Interviewer: An arginine juts from a helix of the target, the Mycobacteriaceae protein annotated as a tetracycline repressor TetR C-terminal domain-containing protein.

The target reads: MTAPAIHYHLRGGDDLADRVVEAVAAHIDVRMDPDASWIDQYLELVLAMDRAFLAYPGAGLHALTSTGPSAAATRLTDTALDILRRAGLTEDVAVQTFTATYLMFVGWLATRSRAERDSIHPALAAAGATSLGRDGGQPLEEAMRRILITAQGETT

The starting binder, a 63-residue minibinder, reads: SREVHEYPLRELEEAYPEVKAKFEAAIRASGGADRRDLERRKRQNKRDFERMRAEILEQIRAA

A model of the two together, with the target as the first chain:
Amino acid sequence: MTAPAIHYHLRGGDDLADRVVEAVAAHIDVRMDPDASWIDQYLELVLAMDRAFLAYPGAGLHALTSTGPSAAATRLTDTALDILRRAGLTEDVAVQTFTATYLMFVGWLATRSRAERDSIHPALAAAGATSLGRDGGQPLEEAMRRILITAQGETT
Amino acid sequence: SREVHEYPLRELEEAYPEVKAKFEAAIRASGGADRRDLERRKRQNKRDFERMRAEILEQIRAA
Repeated sequence: MTAPAIHYHLRGGDDLADRVVEAVAAHIDVRMDPDASWIDQYLELVLAMDRAFLAYPGAGLHALTSTGPSAAATRLTDTALDILRRAGLTEDVAVQTFTATYLMFVGWLATRSRAERDSIHPALAAAGATSLGRDGGQPLEEAMRRILITAQGETT
Repeated sequence: SREVHEYPLRELEEAYPEVKAKFEAAIRASGGADRRDLERRKRQNKRDFERMRAEILEQIRAA
């Protein structure tokens, strides 16, 4: 008789991190202007998430790479997908757009620095990205906007 | 605002006793190398809790 199943349920520090991330994500206040374009609404969601995780840089990355259930992640995902669907995107384009912005946001959180240029990857520094993250969310917003404009152009 | 950081603090402080109790139960059900591993992880959980708590309290103080 063994009890190996009990061990795989014991996550310890990851379980603590999940609870903190859930609390942070649950209190992201996304106030979308109903008169704004769907692109601006989507960007406001992304920037709200960026602002919320600025104080907890590891928490955001953990949330986006975690496979556990999360009501906050579900709520934010549903909000994003609702915006894309209301925009008139086909289901395939909406899923592709969500995936692209999701992966870009993960990459953004993994590479941003809150404090110093020294934490930026040497390849990015060599390419001229010497203050990534110190410009606030502007590099993220600009990159996301390009993806969203492309998605819009694919709609007839 | 301090309130934005107080929510994660409350959740962390509620979660830690639950995590601790799960490990204590698993330790009582274990022996040998499994018990030693669980004891090590229980100590790590306490260190992780204390570190996370300190980080959140610093955010509250700075707000």

How do they meet?

Designer: That arginine, R19, pairs with glutamates on the binder's first helix. Both binder helices lie across a patch that includes the target's L16, V20 and Y56. Every structure here, and every gain, loss or tie, is computed rather than measured.

Interviewer: How does the binder change Q59N affect the predicted favourability of binding?

Designer: It is essentially unaffected. Glutamine on the second helix rests against the target's A55. The shorter asparagine adds a hydrogen bond to that residue's backbone, without evident benefit. The starting design remains our template, the best so far.

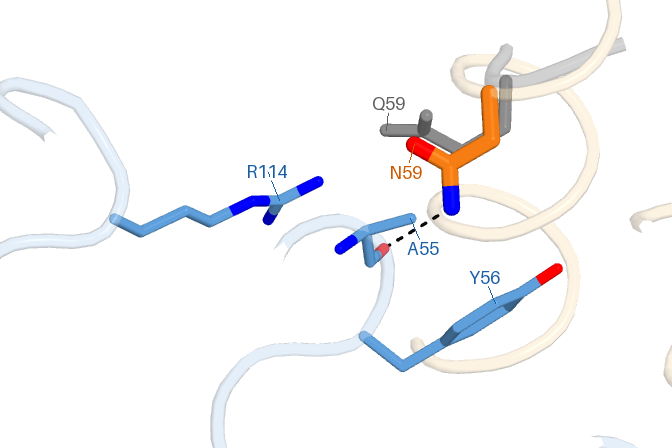
Q59N near the target's A55 and Y56, with the old side chain gray, the new one orange and target residues blue. Here and below, any dashes link polar atoms that lie close in one sampled model; the text follows the consensus of the predictions, so the two can differ.

Interviewer: Does A15G+Y16N gain or lose predicted affinity against the template?

Designer: It loses a great deal, and has no reliable modelled placement. In the template, A15 touches the target's R19 and Y16 its L16. Glycine may loosen the helix and asparagine offers less nonpolar surface, but either could be responsible.

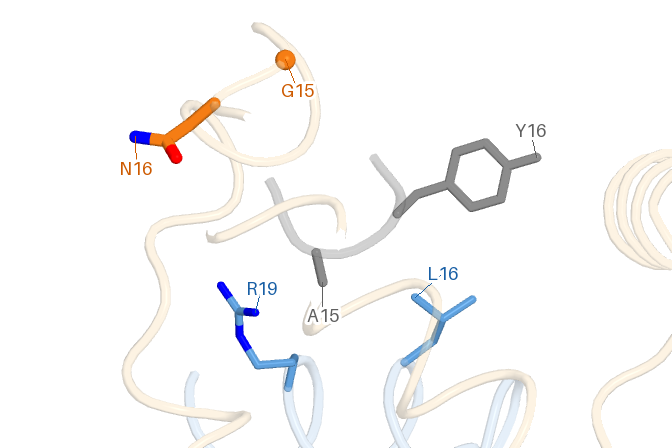
A15G+Y16N laid onto the template's pose, beside the target's L16 and R19.

Interviewer: Would A15K alone be expected to bind any differently?

Designer: Yes, far more weakly, again without a dependable pose. A long, positive lysine probably crowds or repels the target's R19 where alanine fits snugly.

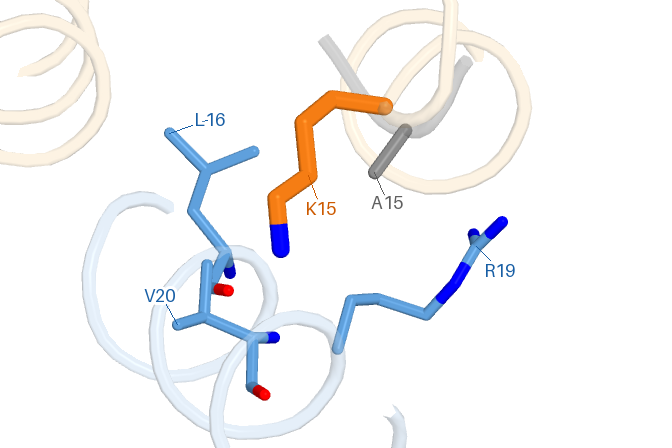
A15K laid onto the template's pose, near the target's L16, R19 and V20.

Interviewer: Tell me plainly whether Y7D+E55Q helps or harms predicted binding.

Designer: It helps, and becomes the template. Tyrosine simply leans on the target's H27, whereas aspartate also hydrogen-bonds to it, and the binder's V4 now reaches that histidine. Binder position 55 has no steady contact before or after, but this step cannot divide the credit.

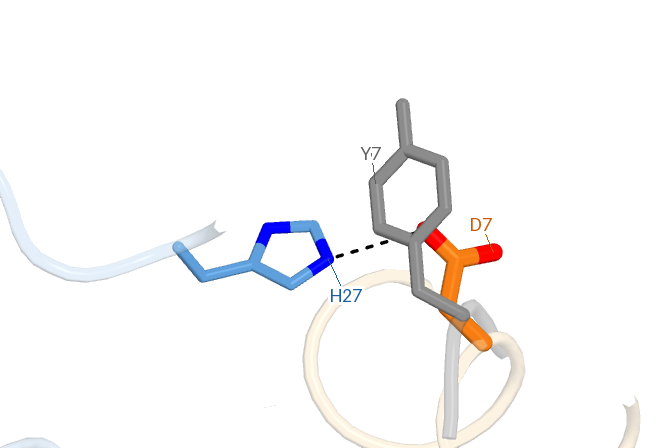
Y7D beside the target's H27.

Interviewer: Is V19Y+M52V modelled as a tighter or looser binder?

Designer: Much looser, with no trustworthy pose. In the template, the binder's V19 touches the target's L16, while M52 spans its G13, L16 and A17. Tyrosine could be too bulky, valine too short, or both.

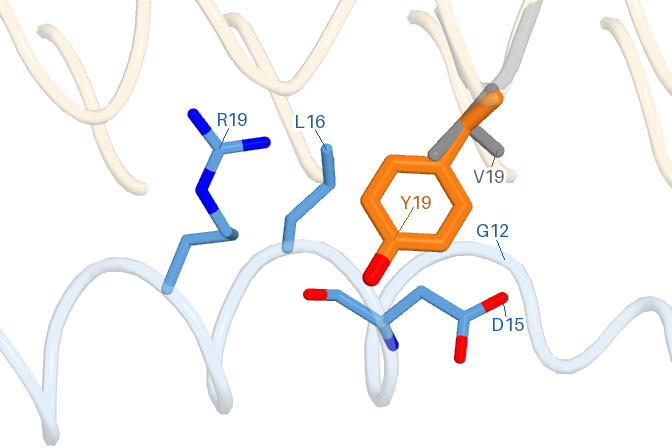
V19Y laid onto the template's pose, near the target's G12, D15, L16 and R19.

Interviewer: Does D7Y+Q59N favour or disfavour binding in the predictions?

Designer: Neither, it seems, so the template stays. Restoring tyrosine removes the hydrogen bond to the target's H27 and V4's contact there, while N59 bonds to the backbone of the target's A55. The effects may cancel, or both may be small.

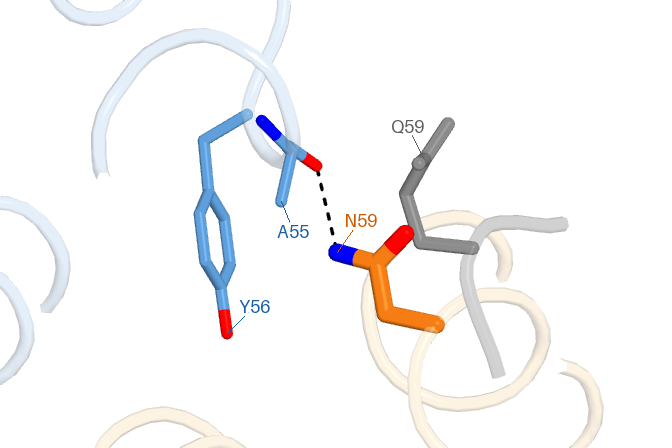
Q59N beside the target's A55 and Y56.

Interviewer: What does H5A do to the computed favourability of binding?

Designer: It goes down. Histidine both presses against the target's Y56 and hydrogen-bonds to it, while alanine only grazes it. A polar ring seems well suited to tyrosine's ring and hydroxyl.

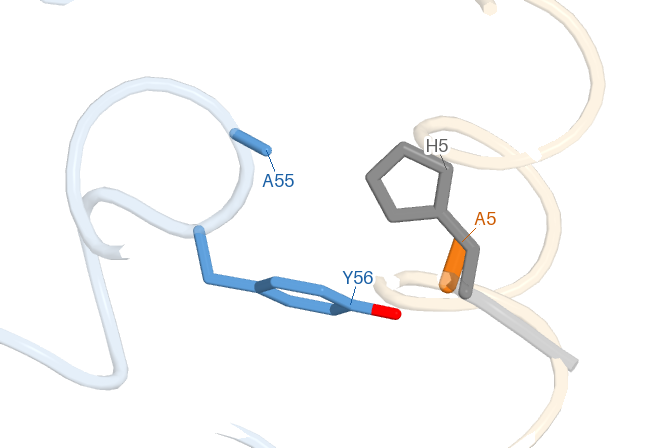
H5A near the target's A55 and Y56.

Interviewer: Does M52A gain or lose expected affinity?

Designer: It loses affinity. Alanine gives up methionine's contacts with the target's G13, L16 and A17, and the binder's V19 slips off L16. This surface seems to need a long, flexible nonpolar chain, which also fits the result with valine.

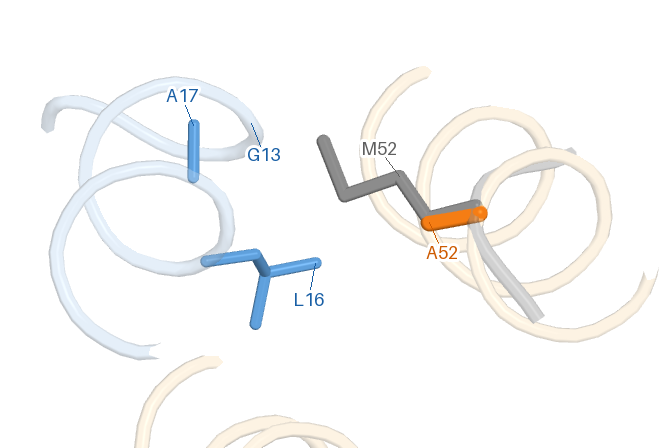
M52A opposite the target's G13, L16 and A17.

Interviewer: Would E3A+L38I change how strongly the binder is predicted to hold on?

Designer: Yes, it holds far more weakly, and its placement becomes uncertain. In the template, E3 only brushes the target's H27, and L38 lies against its H7. Isoleucine branches closer to the backbone and may fit poorly, but those contacts hardly explain so large a loss.

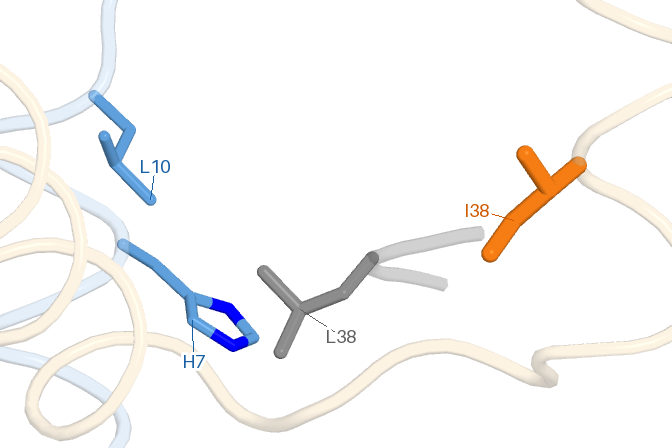
L38I laid onto the template's pose, near the target's H7 and L10.

Interviewer: In the models, does E3Q help or harm binding?

Designer: Neither, really, and it is not kept. Glutamine skims the target's H27 just as glutamate does, so the charge appears dispensable.

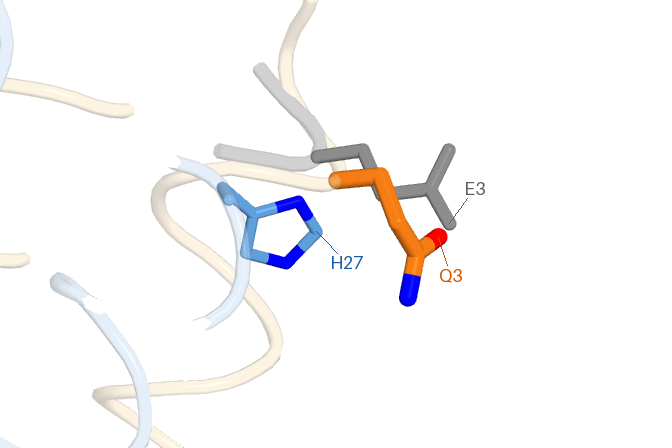
E3Q near the target's H27.

Interviewer: Relative to the template, is P8V+Q59N predicted to be tighter or looser?

Designer: Tighter, and both changes carry forward. Proline touches the target's A23 and V24; valine reaches its V20 and Y56 as well, though the binder's I56 leaves V20. N59 trades packing on the target's A55 and Y56 for a bond to A55's backbone. Since Q59N alone is neutral earlier, valine's broader nonpolar fit is the likelier cause, but it is never tested alone.

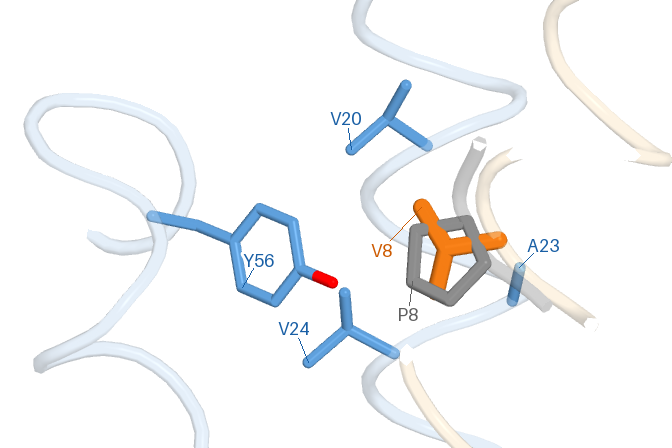
P8V among the target's V20, A23, V24 and Y56.

Interviewer: Does E11Y+N45Y favour or disfavour modelled binding?

Designer: It strongly disfavours it. Y11 lies along the target's R19, E22 and A23, but glutamate's salt bridge to R19 is gone. Y45 touches the target's G12 and L16, but loses asparagine's hydrogen bond to the G13 backbone. The binder's V8, L12 and Y16 also shed contacts, suggesting that the rings disturb neighbouring packing.

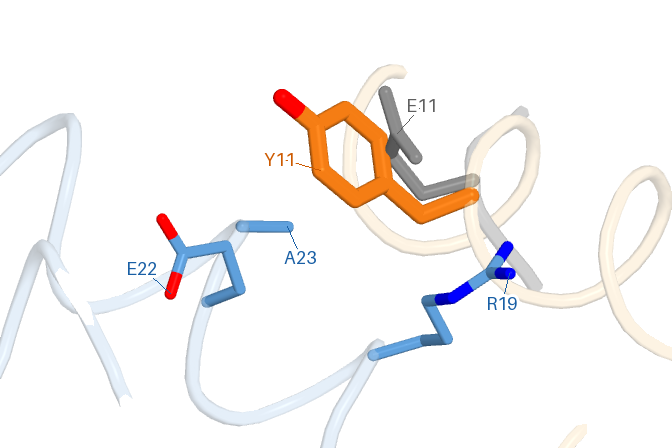
E11Y beside the target's R19, E22 and A23.

Interviewer: How is the predicted favourability of binding affected by I56A?

Designer: It goes up, giving a new template. Both side chains make only glancing contact with the target's Y56, so the shifts occur elsewhere. The binder's V4, E11 and Q55 gain packing on the target's V24, R19 and Y56 respectively. Meanwhile the binder's V8 leaves A23 and V24, and its D7 stops packing against H27. Removing bulk perhaps lets the helices settle better.

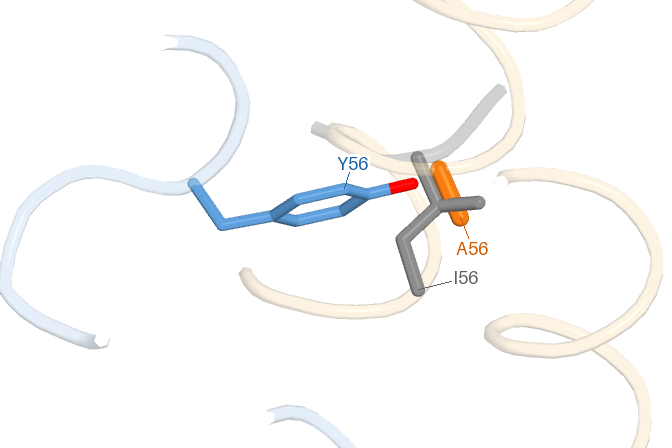
I56A near the target's Y56.

Interviewer: Does V8F+N59F gain or lose computed affinity?

Designer: It loses heavily. F8 adds the target's A23 and V24 to valine's contacts with V20 and Y56. F59 rests on the target's A55 and Y56 but cannot make asparagine's hydrogen bonds to them. The binder shifts, and despite some new packing, its E11 loses the salt bridge to R19. The added bulk plausibly pushes it out of position.

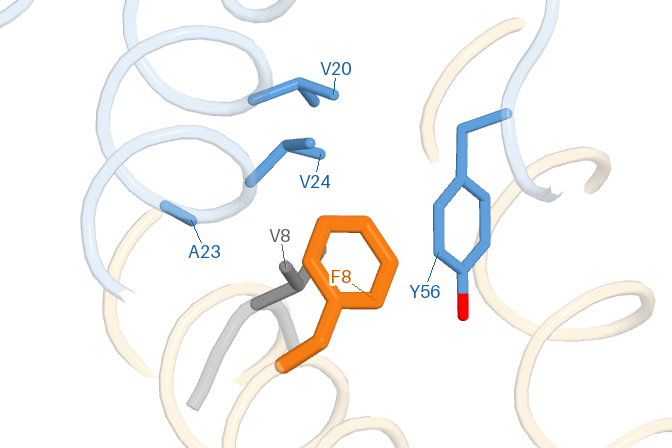
V8F among the target's V20, A23, V24 and Y56.

Interviewer: Would E14A+V19N be expected to bind any differently?

Designer: No, essentially no differently, so the template stands. Alanine gives up E14's salt bridge to the target's R19, while asparagine swaps valine's packing on the target's G12 for a hydrogen bond to its backbone. The binder's L12 picks up the target's L16, and its K22 leaves L10. Gains may offset losses, or these contacts may matter little.

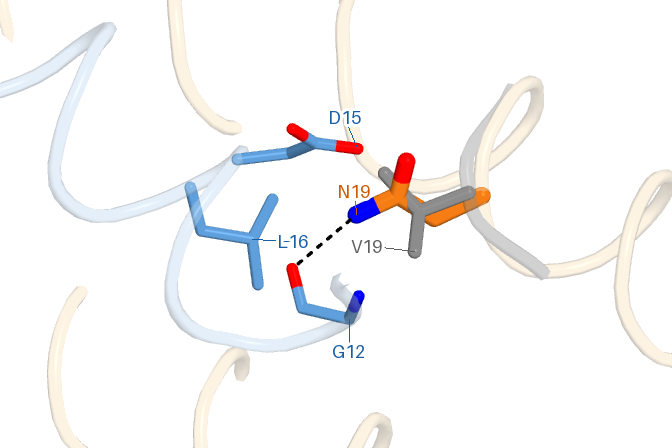
V19N near the target's G12, D15 and L16.

Interviewer: Does A29G help or harm predicted binding?

Designer: Neither, really, and it is left out. Alanine scarcely reaches the target's A3, so glycine has little to lose.

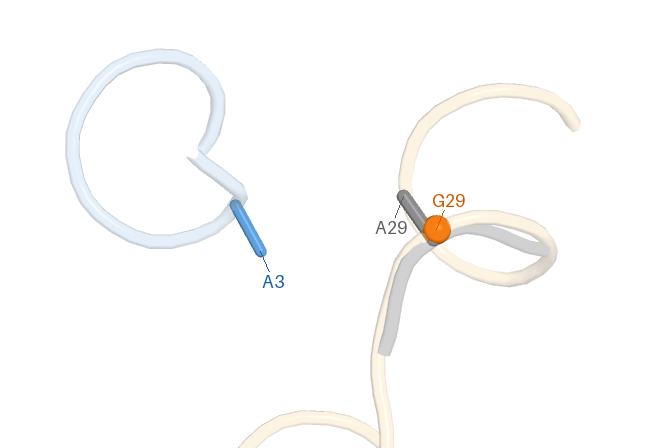
A29G near the target's A3.

Interviewer: Which design comes out best overall?

Designer: The one carrying Y7D+P8V+E55Q+I56A+Q59N. It is predicted to bind far better than the start, with a confidently modelled interface.

Its sequence is: SREVHEDVLRELEEAYPEVKAKFEAAIRASGGADRRDLERRKRQNKRDFERMRAQALENIRAA

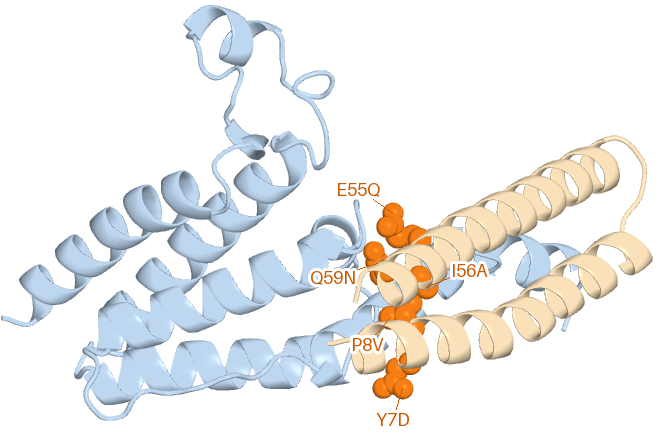
The final complex, with the target pale blue, the binder pale orange and side chains that differ from the start as orange spheres.

Interviewer: What does this target want from a binder?

Designer: Single changes give the clearest evidence. The predictions favor a polar ring, H5, against the target's Y56, and a long nonpolar chain, M52, over its L16 and A17. They also favor alanine at binder position 15, beside the target's R19, and at position 56, where less bulk does better.

Paired changes more tentatively support a compact V8 against the target's V20 and Y56, and acidic E11 at its R19. The binder's D7 and N59 supply hydrogen bonds at the edges, though neither shows a benefit on its own.

The predictions argue against lysine at binder position 15 and against shortening H5 or M52. Every step that puts a new aromatic ring at binder position 8, 11, 19, 45 or 59 also fares far worse, though always with two changes at once. Close fit and well-placed polar partners appear to matter more here than extra contact.